Side-chain requirements for a minibinder against ribosome-recycling factor

A protein surface that mixes aromatic rings with exposed backbone poses two chemical problems at once: a partner must cover the rings while satisfying the polar groups from which it displaces water. The site considered here, on ribosome-recycling factor from Anaplasmataceae, is of this kind, and the partner is a three-helix minibinder of 65 residues. All structures and binding effects described below are computed, and none has been measured.

Target sequence: MISEVKQDAKSRMEKSLSVYLSDIDGIRTGRARTSVLNGIVVETYGGRVKLNTISSVSVSDNKTLMIKVWDSNNIGAIKTAIMNSNLGFGISCEATTIRLTVPDMTQDMRKNLVKLLGKISEDCRVSIRNIRRDIMDRLKVMQDSKEISEDDLRVAGVEIQKITDDIMKKVNDAFTSKEKELLHV

Starting design: RNYSDEKIRKIERRLEKILERLKRPGGATPEQRRNFTELFEELGEENEEPRLRKIYRRLYRRLQQ

Backbone model:
Amino acid sequence: MISEVKQDAKSRMEKSLSVYLSDIDGIRTGRARTSVLNGIVVETYGGRVKLNTISSVSVSDNKTLMIKVWDSNNIGAIKTAIMNSNLGFGISCEATTIRLTVPDMTQDMRKNLVKLLGKISEDCRVSIRNIRRDIMDRLKVMQDSKEISEDDLRVAGVEIQKITDDIMKKVNDAFTSKEKELLHV
Amino acid sequence: RNYSDEKIRKIERRLEKILERLKRPGGATPEQRRNFTELFEELGEENEEPRLRKIYRRLYRRLQQ
């Protein structure tokens, strides 16, 4: 059914976009964002526990994240998990609050990160193009086996291209936004 | 990786203190209580150590009261 193929295309492309957005959000900038900590897992209570389950993370200012830790016994494990993530934060602790400071970056470091961003963005665009190709091949097979008409294929192709263009715009907008963030002091 | 009986008892004691704080008036916010309820449920089903799963399941039931 063509609507199932379109839904599959949209779902696969949105998944690629989601992975891309997560990857570029992990690229360190000069600004504090709570999302950079979303993937951090802490070993405590005899298990692997997400950081945001055992703490509250907030932005104090453009350079500072604050982690309020409810159970002070977790402070050591939390600090270890953050250090092992290689995010480069300055870490300080007072009572049950962990303060993360985003380090300043040199111009050369910023340029290197923009190059990394470019590579990640192009890998995402390639993934999306591969999905479109796979979907169009599926539609062609359906038309060759007479499950759909030539008109059905043409209309579906236009709709798949529209979905592709919408996703590509989101990739490019995110790239531009992150590039500005990395280059802005 | 095997947990010693002593390590299991230390984890259990620590979790019992957490449960006491969760049930104490003003000891936890509704969000904290929800987070630990989900944590105990998840670890009670997914933790590799059977002794810990039993502990998590017991604490889950007590927290639901």

In the starting model, the binder's first two helices meet Y45 and W70, which lie on separate target loops. Each candidate is made from, and compared with, the best design so far, called the working design.

The first candidate carries I18F, replacing a helix 1 isoleucine that lies against the target's Y45, W70 and D71. It is predicted to bind less tightly than the working design. Phenylalanine reaches the same three residues, but binder Q32 loses its hydrogen bond to target W70, and binder F36 leaves target Y45. The larger ring probably crowds its neighbours.

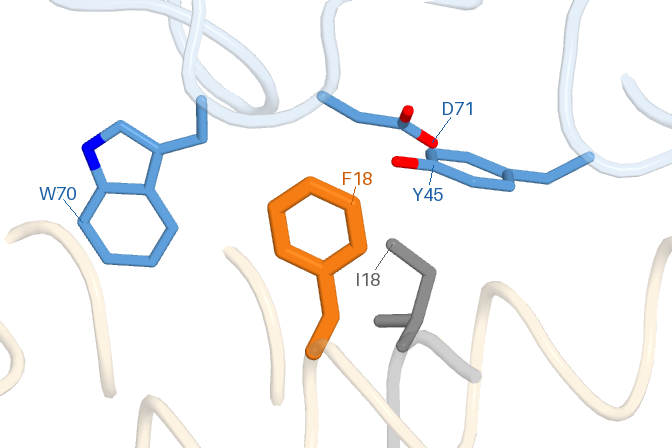
I18F beside target Y45, W70 and D71, with the old side chain in gray, the new one in orange and target residues in blue. Dashes in these pictures mark polar contacts in a single prediction; a bond that most other predictions lack is treated as absent in the text.

A28L enlarges an alanine that touches target W70 from the loop between the first two helices. Its predicted affinity comes out behind that of the working design. No reliable bound arrangement emerges, so a lack of room for leucine is only a conjecture.

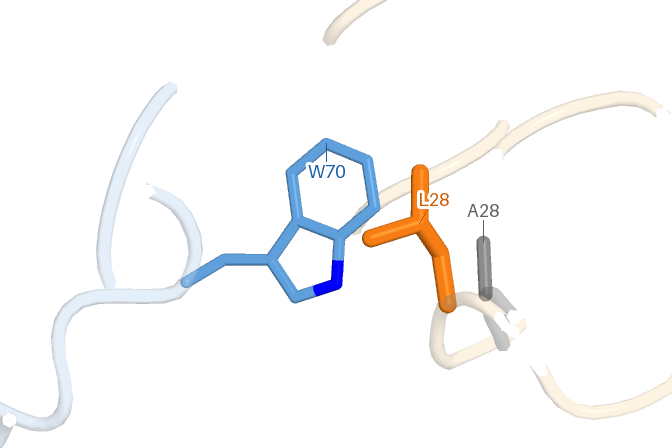
A28L near target W70, with the variant laid onto the earlier design's pose.

In helix 2, F36L replaces a phenylalanine in contact with both target Y45 and W70. Under this substitution, the interface is expected to weaken. Leucine retains only W70, which suggests that it is too small to span the two rings.

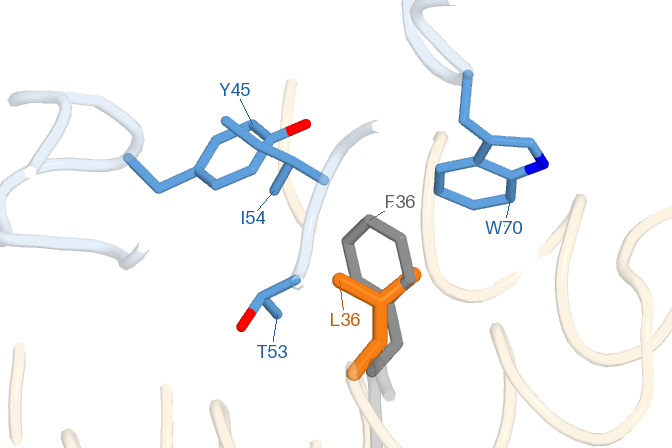
F36L with target Y45, T53, I54 and W70.

Y3A removes a tyrosine in the binder's N-terminal loop that hydrogen bonds to the backbone of target G46. The computed affinity appears about the same as that of the working design, which is retained. Alanine makes no lasting contact, so the bond probably contributes little, as is common where water can take over.

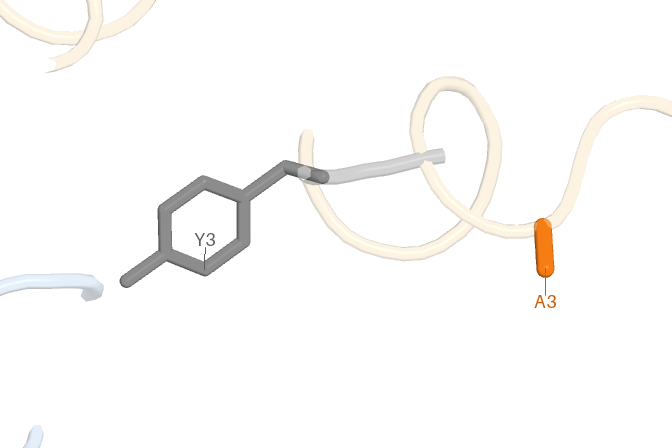
Y3A, with the old binder laid onto the new pose and no target residue near enough to draw.

L52A shortens a helix 3 leucine resting on target G46. This candidate is predicted to bind about as well as the working design and is not carried forward. Alanine no longer reaches the target, but binder I11 now meets G46 and may compensate.

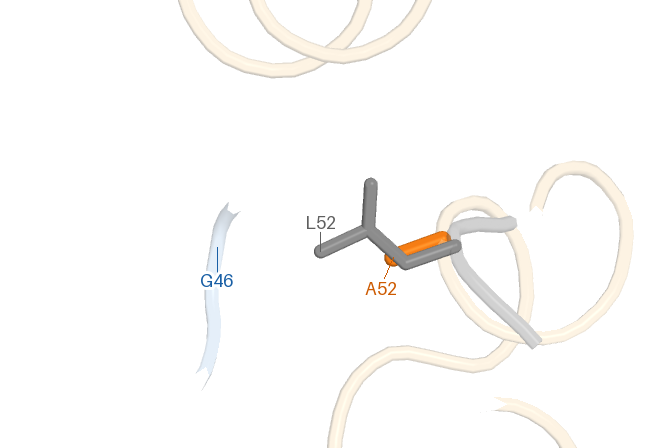
L52A beside target G46.

E38D+L39M+E41R alters three positions in helix 2, of which only L39 steadily touches the target, at Y45, V49 and T53. Its predicted affinity comes out ahead, and it becomes the working design. Methionine touches the same three residues, while D38 and R41 form no persistent target contacts. The contacts do not explain the gain, which cannot be assigned to any one substitution.

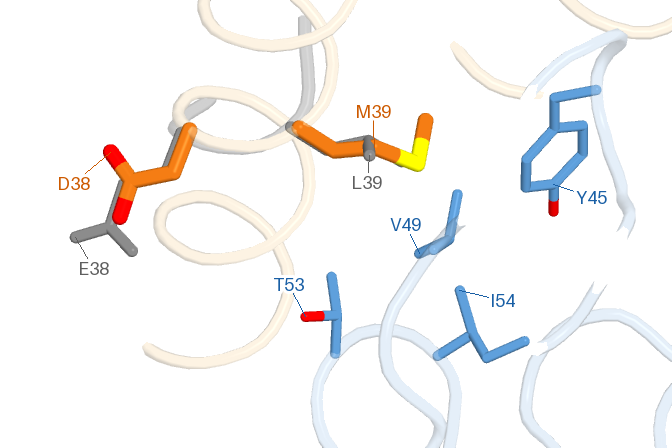
L39M and E38D with target Y45, V49, T53 and I54.

R21F replaces a helix 1 arginine that lies along target W70 and hydrogen bonds to its backbone. With this change, the modelled interface becomes weaker. Phenylalanine still touches W70 but cannot donate the bond. Binder L22 also loses its contact with W70, Q32 its hydrogen bond to it, and I18 its contact with target D71, suggesting that arginine helps hold this region in register.

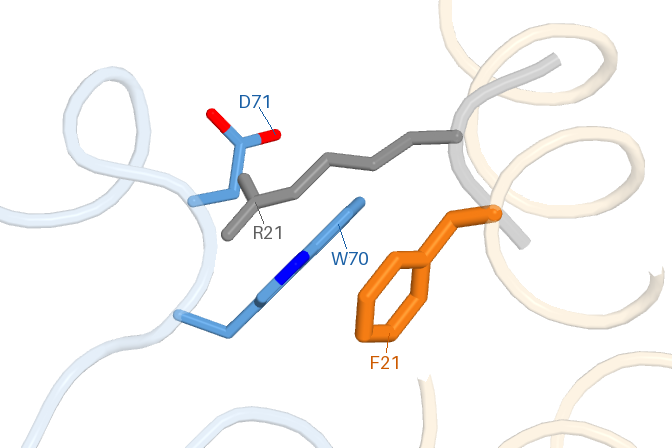
R21F beside target W70 and D71.

Y3Q+R21V+F36L changes the loop tyrosine, which now only grazes target G46, the arginine bonded to target W70, and the phenylalanine now set against target Y45, I54 and W70. The predicted affinity appears far lower than that of the working design. The binder cannot be placed with confidence. Losing two supports for W70 is a plausible cause, although the individual effects are not separated.

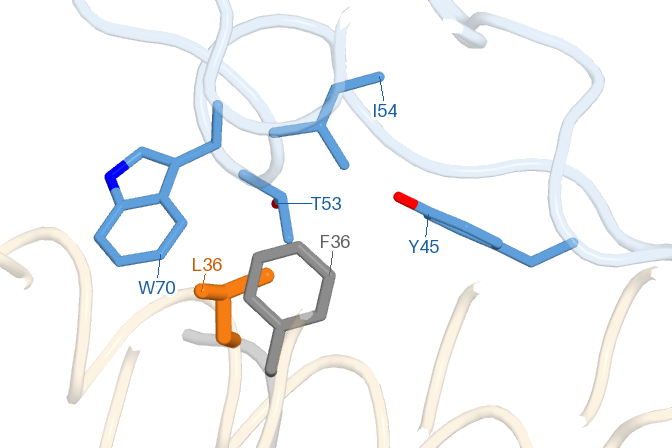
F36L, from Y3Q+R21V+F36L, with target Y45, T53, I54 and W70.

L22W puts a tryptophan in place of a helix 1 leucine that touches target W70. The candidate is expected to bind far less tightly than the working design. The new ring still meets W70, but binder Q32 trades its hydrogen bond with W70 for one to the backbone of target S55, and binder F36 moves from target Y45 to T53. Binder N35 gains a bond to target N52, while I18 loses target D71. The added bulk seems to push helix 2 into a poorer fit.

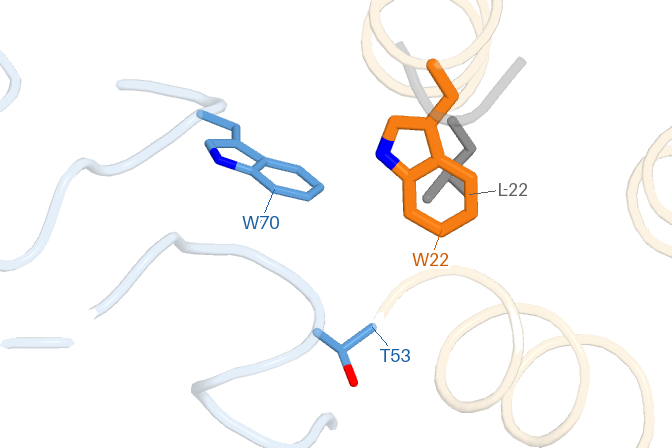
L22W with target T53 and W70, the old binder laid onto the new pose.

I11N+L15M+L43D replaces two helix 1 residues that cover target Y45, together with a helix 2 leucine that brushes target G47, R48 and V49. Set against the working design, its computed affinity falls far behind. The model yields no dependable complex. Reduced hydrophobic cover for Y45 and a carboxylate near backbone carbonyls could each contribute.

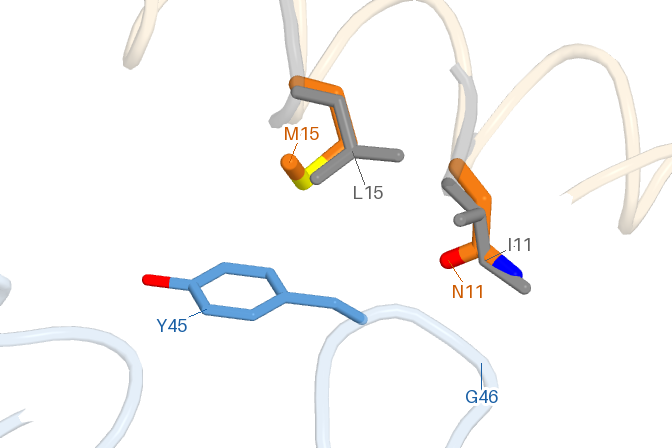
I11N and L15M near target Y45 and G46, with the variant laid onto the earlier design's pose.

R21W returns to the arginine that both flanks target W70 and bonds to its backbone. Under this substitution, the interface is predicted to become weaker. Tryptophan keeps the packing but loses the bond, and the same neighbouring contacts disappear as with phenylalanine. An aromatic surface apparently cannot replace a flexible chain ending in a well-placed donor.

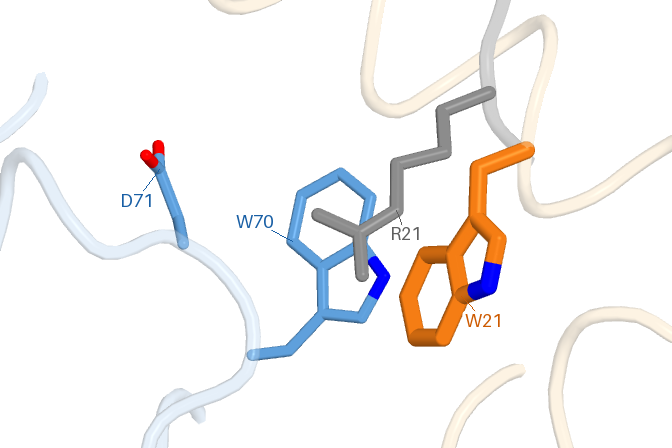
R21W beside target W70 and D71.

L43Q changes only the helix 2 leucine that lightly touches target G47, R48 and V49. Its computed affinity appears higher, and the candidate becomes the working design. Glutamine forms a hydrogen bond to the backbone of target R48. A neutral amide, able both to donate and to accept, probably suits this exposed strand better than a loosely fitting hydrocarbon.

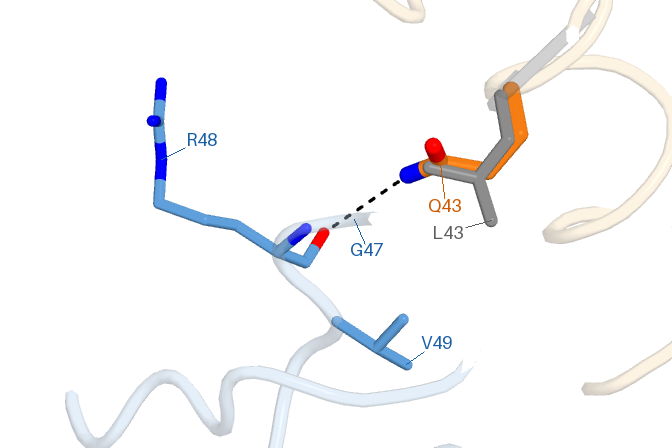
L43Q with target G47, R48 and V49.

A28L is now made in this new background, where the loop alanine still rests on target W70. It is predicted to bind less tightly than the working design. Leucine finds no stable contact, binder R21 loses its bond to the W70 backbone, and binder L22 and I18 part from target W70 and D71, respectively. The loop seems to need a small residue to approach the indole closely.

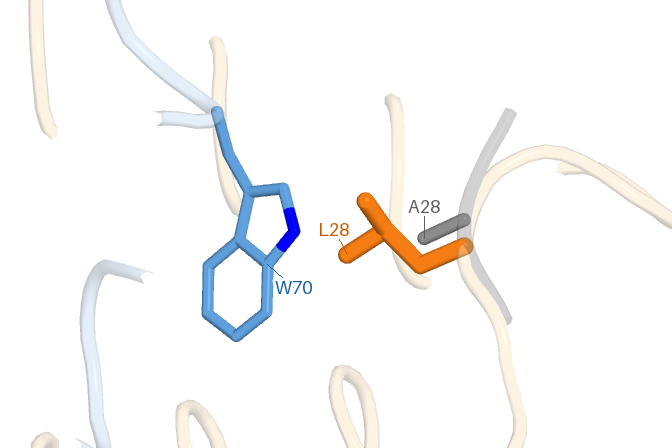
A28L beside target W70.

M39L restores the original leucine where methionine contacts target Y45, V49 and T53. The predicted affinity comes out about even, and the working design keeps methionine. Leucine holds V49 and T53 but not Y45. Either hydrophobic residue seems adequate in this background, which cautions against crediting methionine alone for the earlier gain.

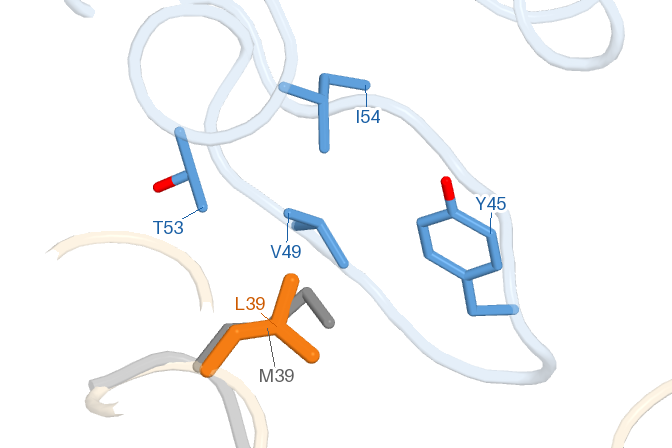
M39L with target Y45, V49, T53 and I54.

I18V removes one carbon from the helix 1 isoleucine that meets target Y45, W70 and D71. The modelled interface becomes stronger, and the substitution joins the working design. Valine keeps both aromatic contacts and gives up D71, while new hydrogen bonds link binder R14 to target T44 and the backbone of binder G27 to target W70. Taken with I18F, this suggests that less bulk here lets the surrounding groups settle closer.

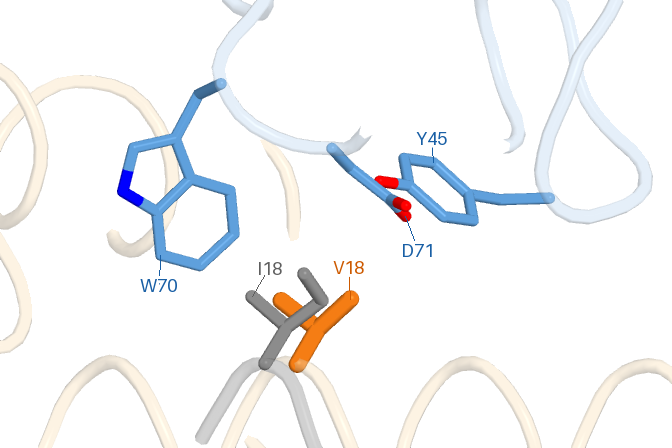
I18V with target Y45, W70 and D71.

M39Q places an amide of similar length where methionine lies against target Y45, V49 and T53. Compared with the working design, its predicted affinity appears far lower. Glutamine retains V49, loses the other two and bonds to the backbone of target R48. Binder Q43 loses its own bond to that backbone, as does G27 to target W70. The new amide probably competes with Q43 while leaving a hydrophobic patch poorly covered.

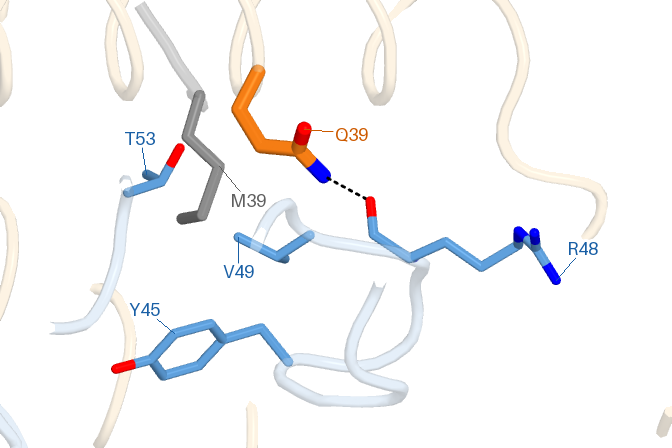
M39Q with target Y45, R48, V49 and T53.

R14T+R21D+L22D alters helix 1. Binder R14 forms a salt bridge with target D71, hydrogen bonds to T44 and N74 and touches Y45 and N73, while binder R21 and L22 engage target W70. The candidate is expected to bind far less tightly than the working design. No trustworthy placement is obtained. Lost packing and repulsion between the new aspartates and target D71 are both plausible, but neither is isolated.

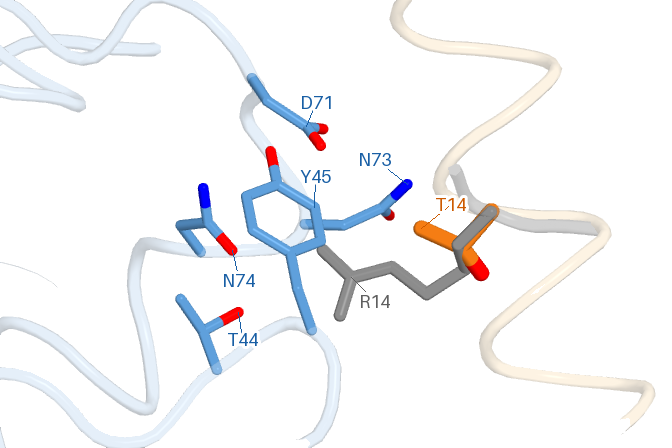
R14T near target T44, Y45, D71, N73 and N74, with the variant laid onto the earlier design's pose.

L22E+F36V+Q43L replaces the leucine on target W70, the phenylalanine spanning target Y45, I54 and W70, and the glutamine bonded to the backbone of target R48. Its computed affinity comes out far behind that of the working design. Glutamate has no steady partner, valine only skims target T53, and leucine rests on target G47 without the bond. Binder R21 and G27 also lose their bonds to W70, and I11 leaves target G46. Together the changes appear to dismantle much of the enclosure around the two rings.

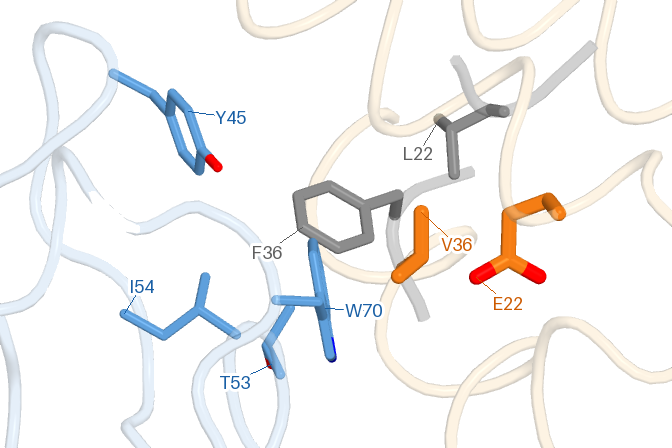
F36V and L22E with target Y45, T53, I54 and W70.

The best design overall carries I18V+E38D+L39M+E41R+L43Q. It is predicted to bind far better than the starting design, and its interface is modelled with confidence.

Final design: RNYSDEKIRKIERRLEKVLERLKRPGGATPEQRRNFTDMFREQGEENEEPRLRKIYRRLYRRLQQ

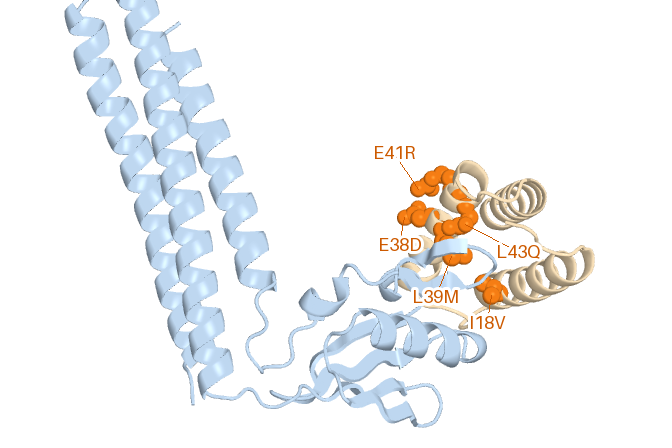
The final complex, with the target in pale blue, the binder in pale orange and side chains that differ from the start as orange spheres.

The predictions favor a binder that encloses target Y45 and W70 with closely sized hydrophobic side chains. Binder I11 and L15 cover Y45, leucine at 22 and a small alanine at 28 flank W70, and a compact valine at 18 and an aromatic F36 touch both. Position 39 calls for a hydrophobic residue, methionine or leucine, over target V49 and T53.

Around this core, the models favor polar groups with definite partners: arginine at 21 for the backbone of target W70 and glutamine at 43 for that of target R48. The best design also retains R14 against target D71 and Q32 against target W70, although neither was substituted alone. Binder Y3 and L52 each tolerate alanine in the starting design. The predictions argue against added bulk at 18, 22 or 28, aromatic rings at 21, a smaller residue at 36 and a polar amide at 39, as well as combinations that strip several contacts at once or bring acidic side chains into the interface.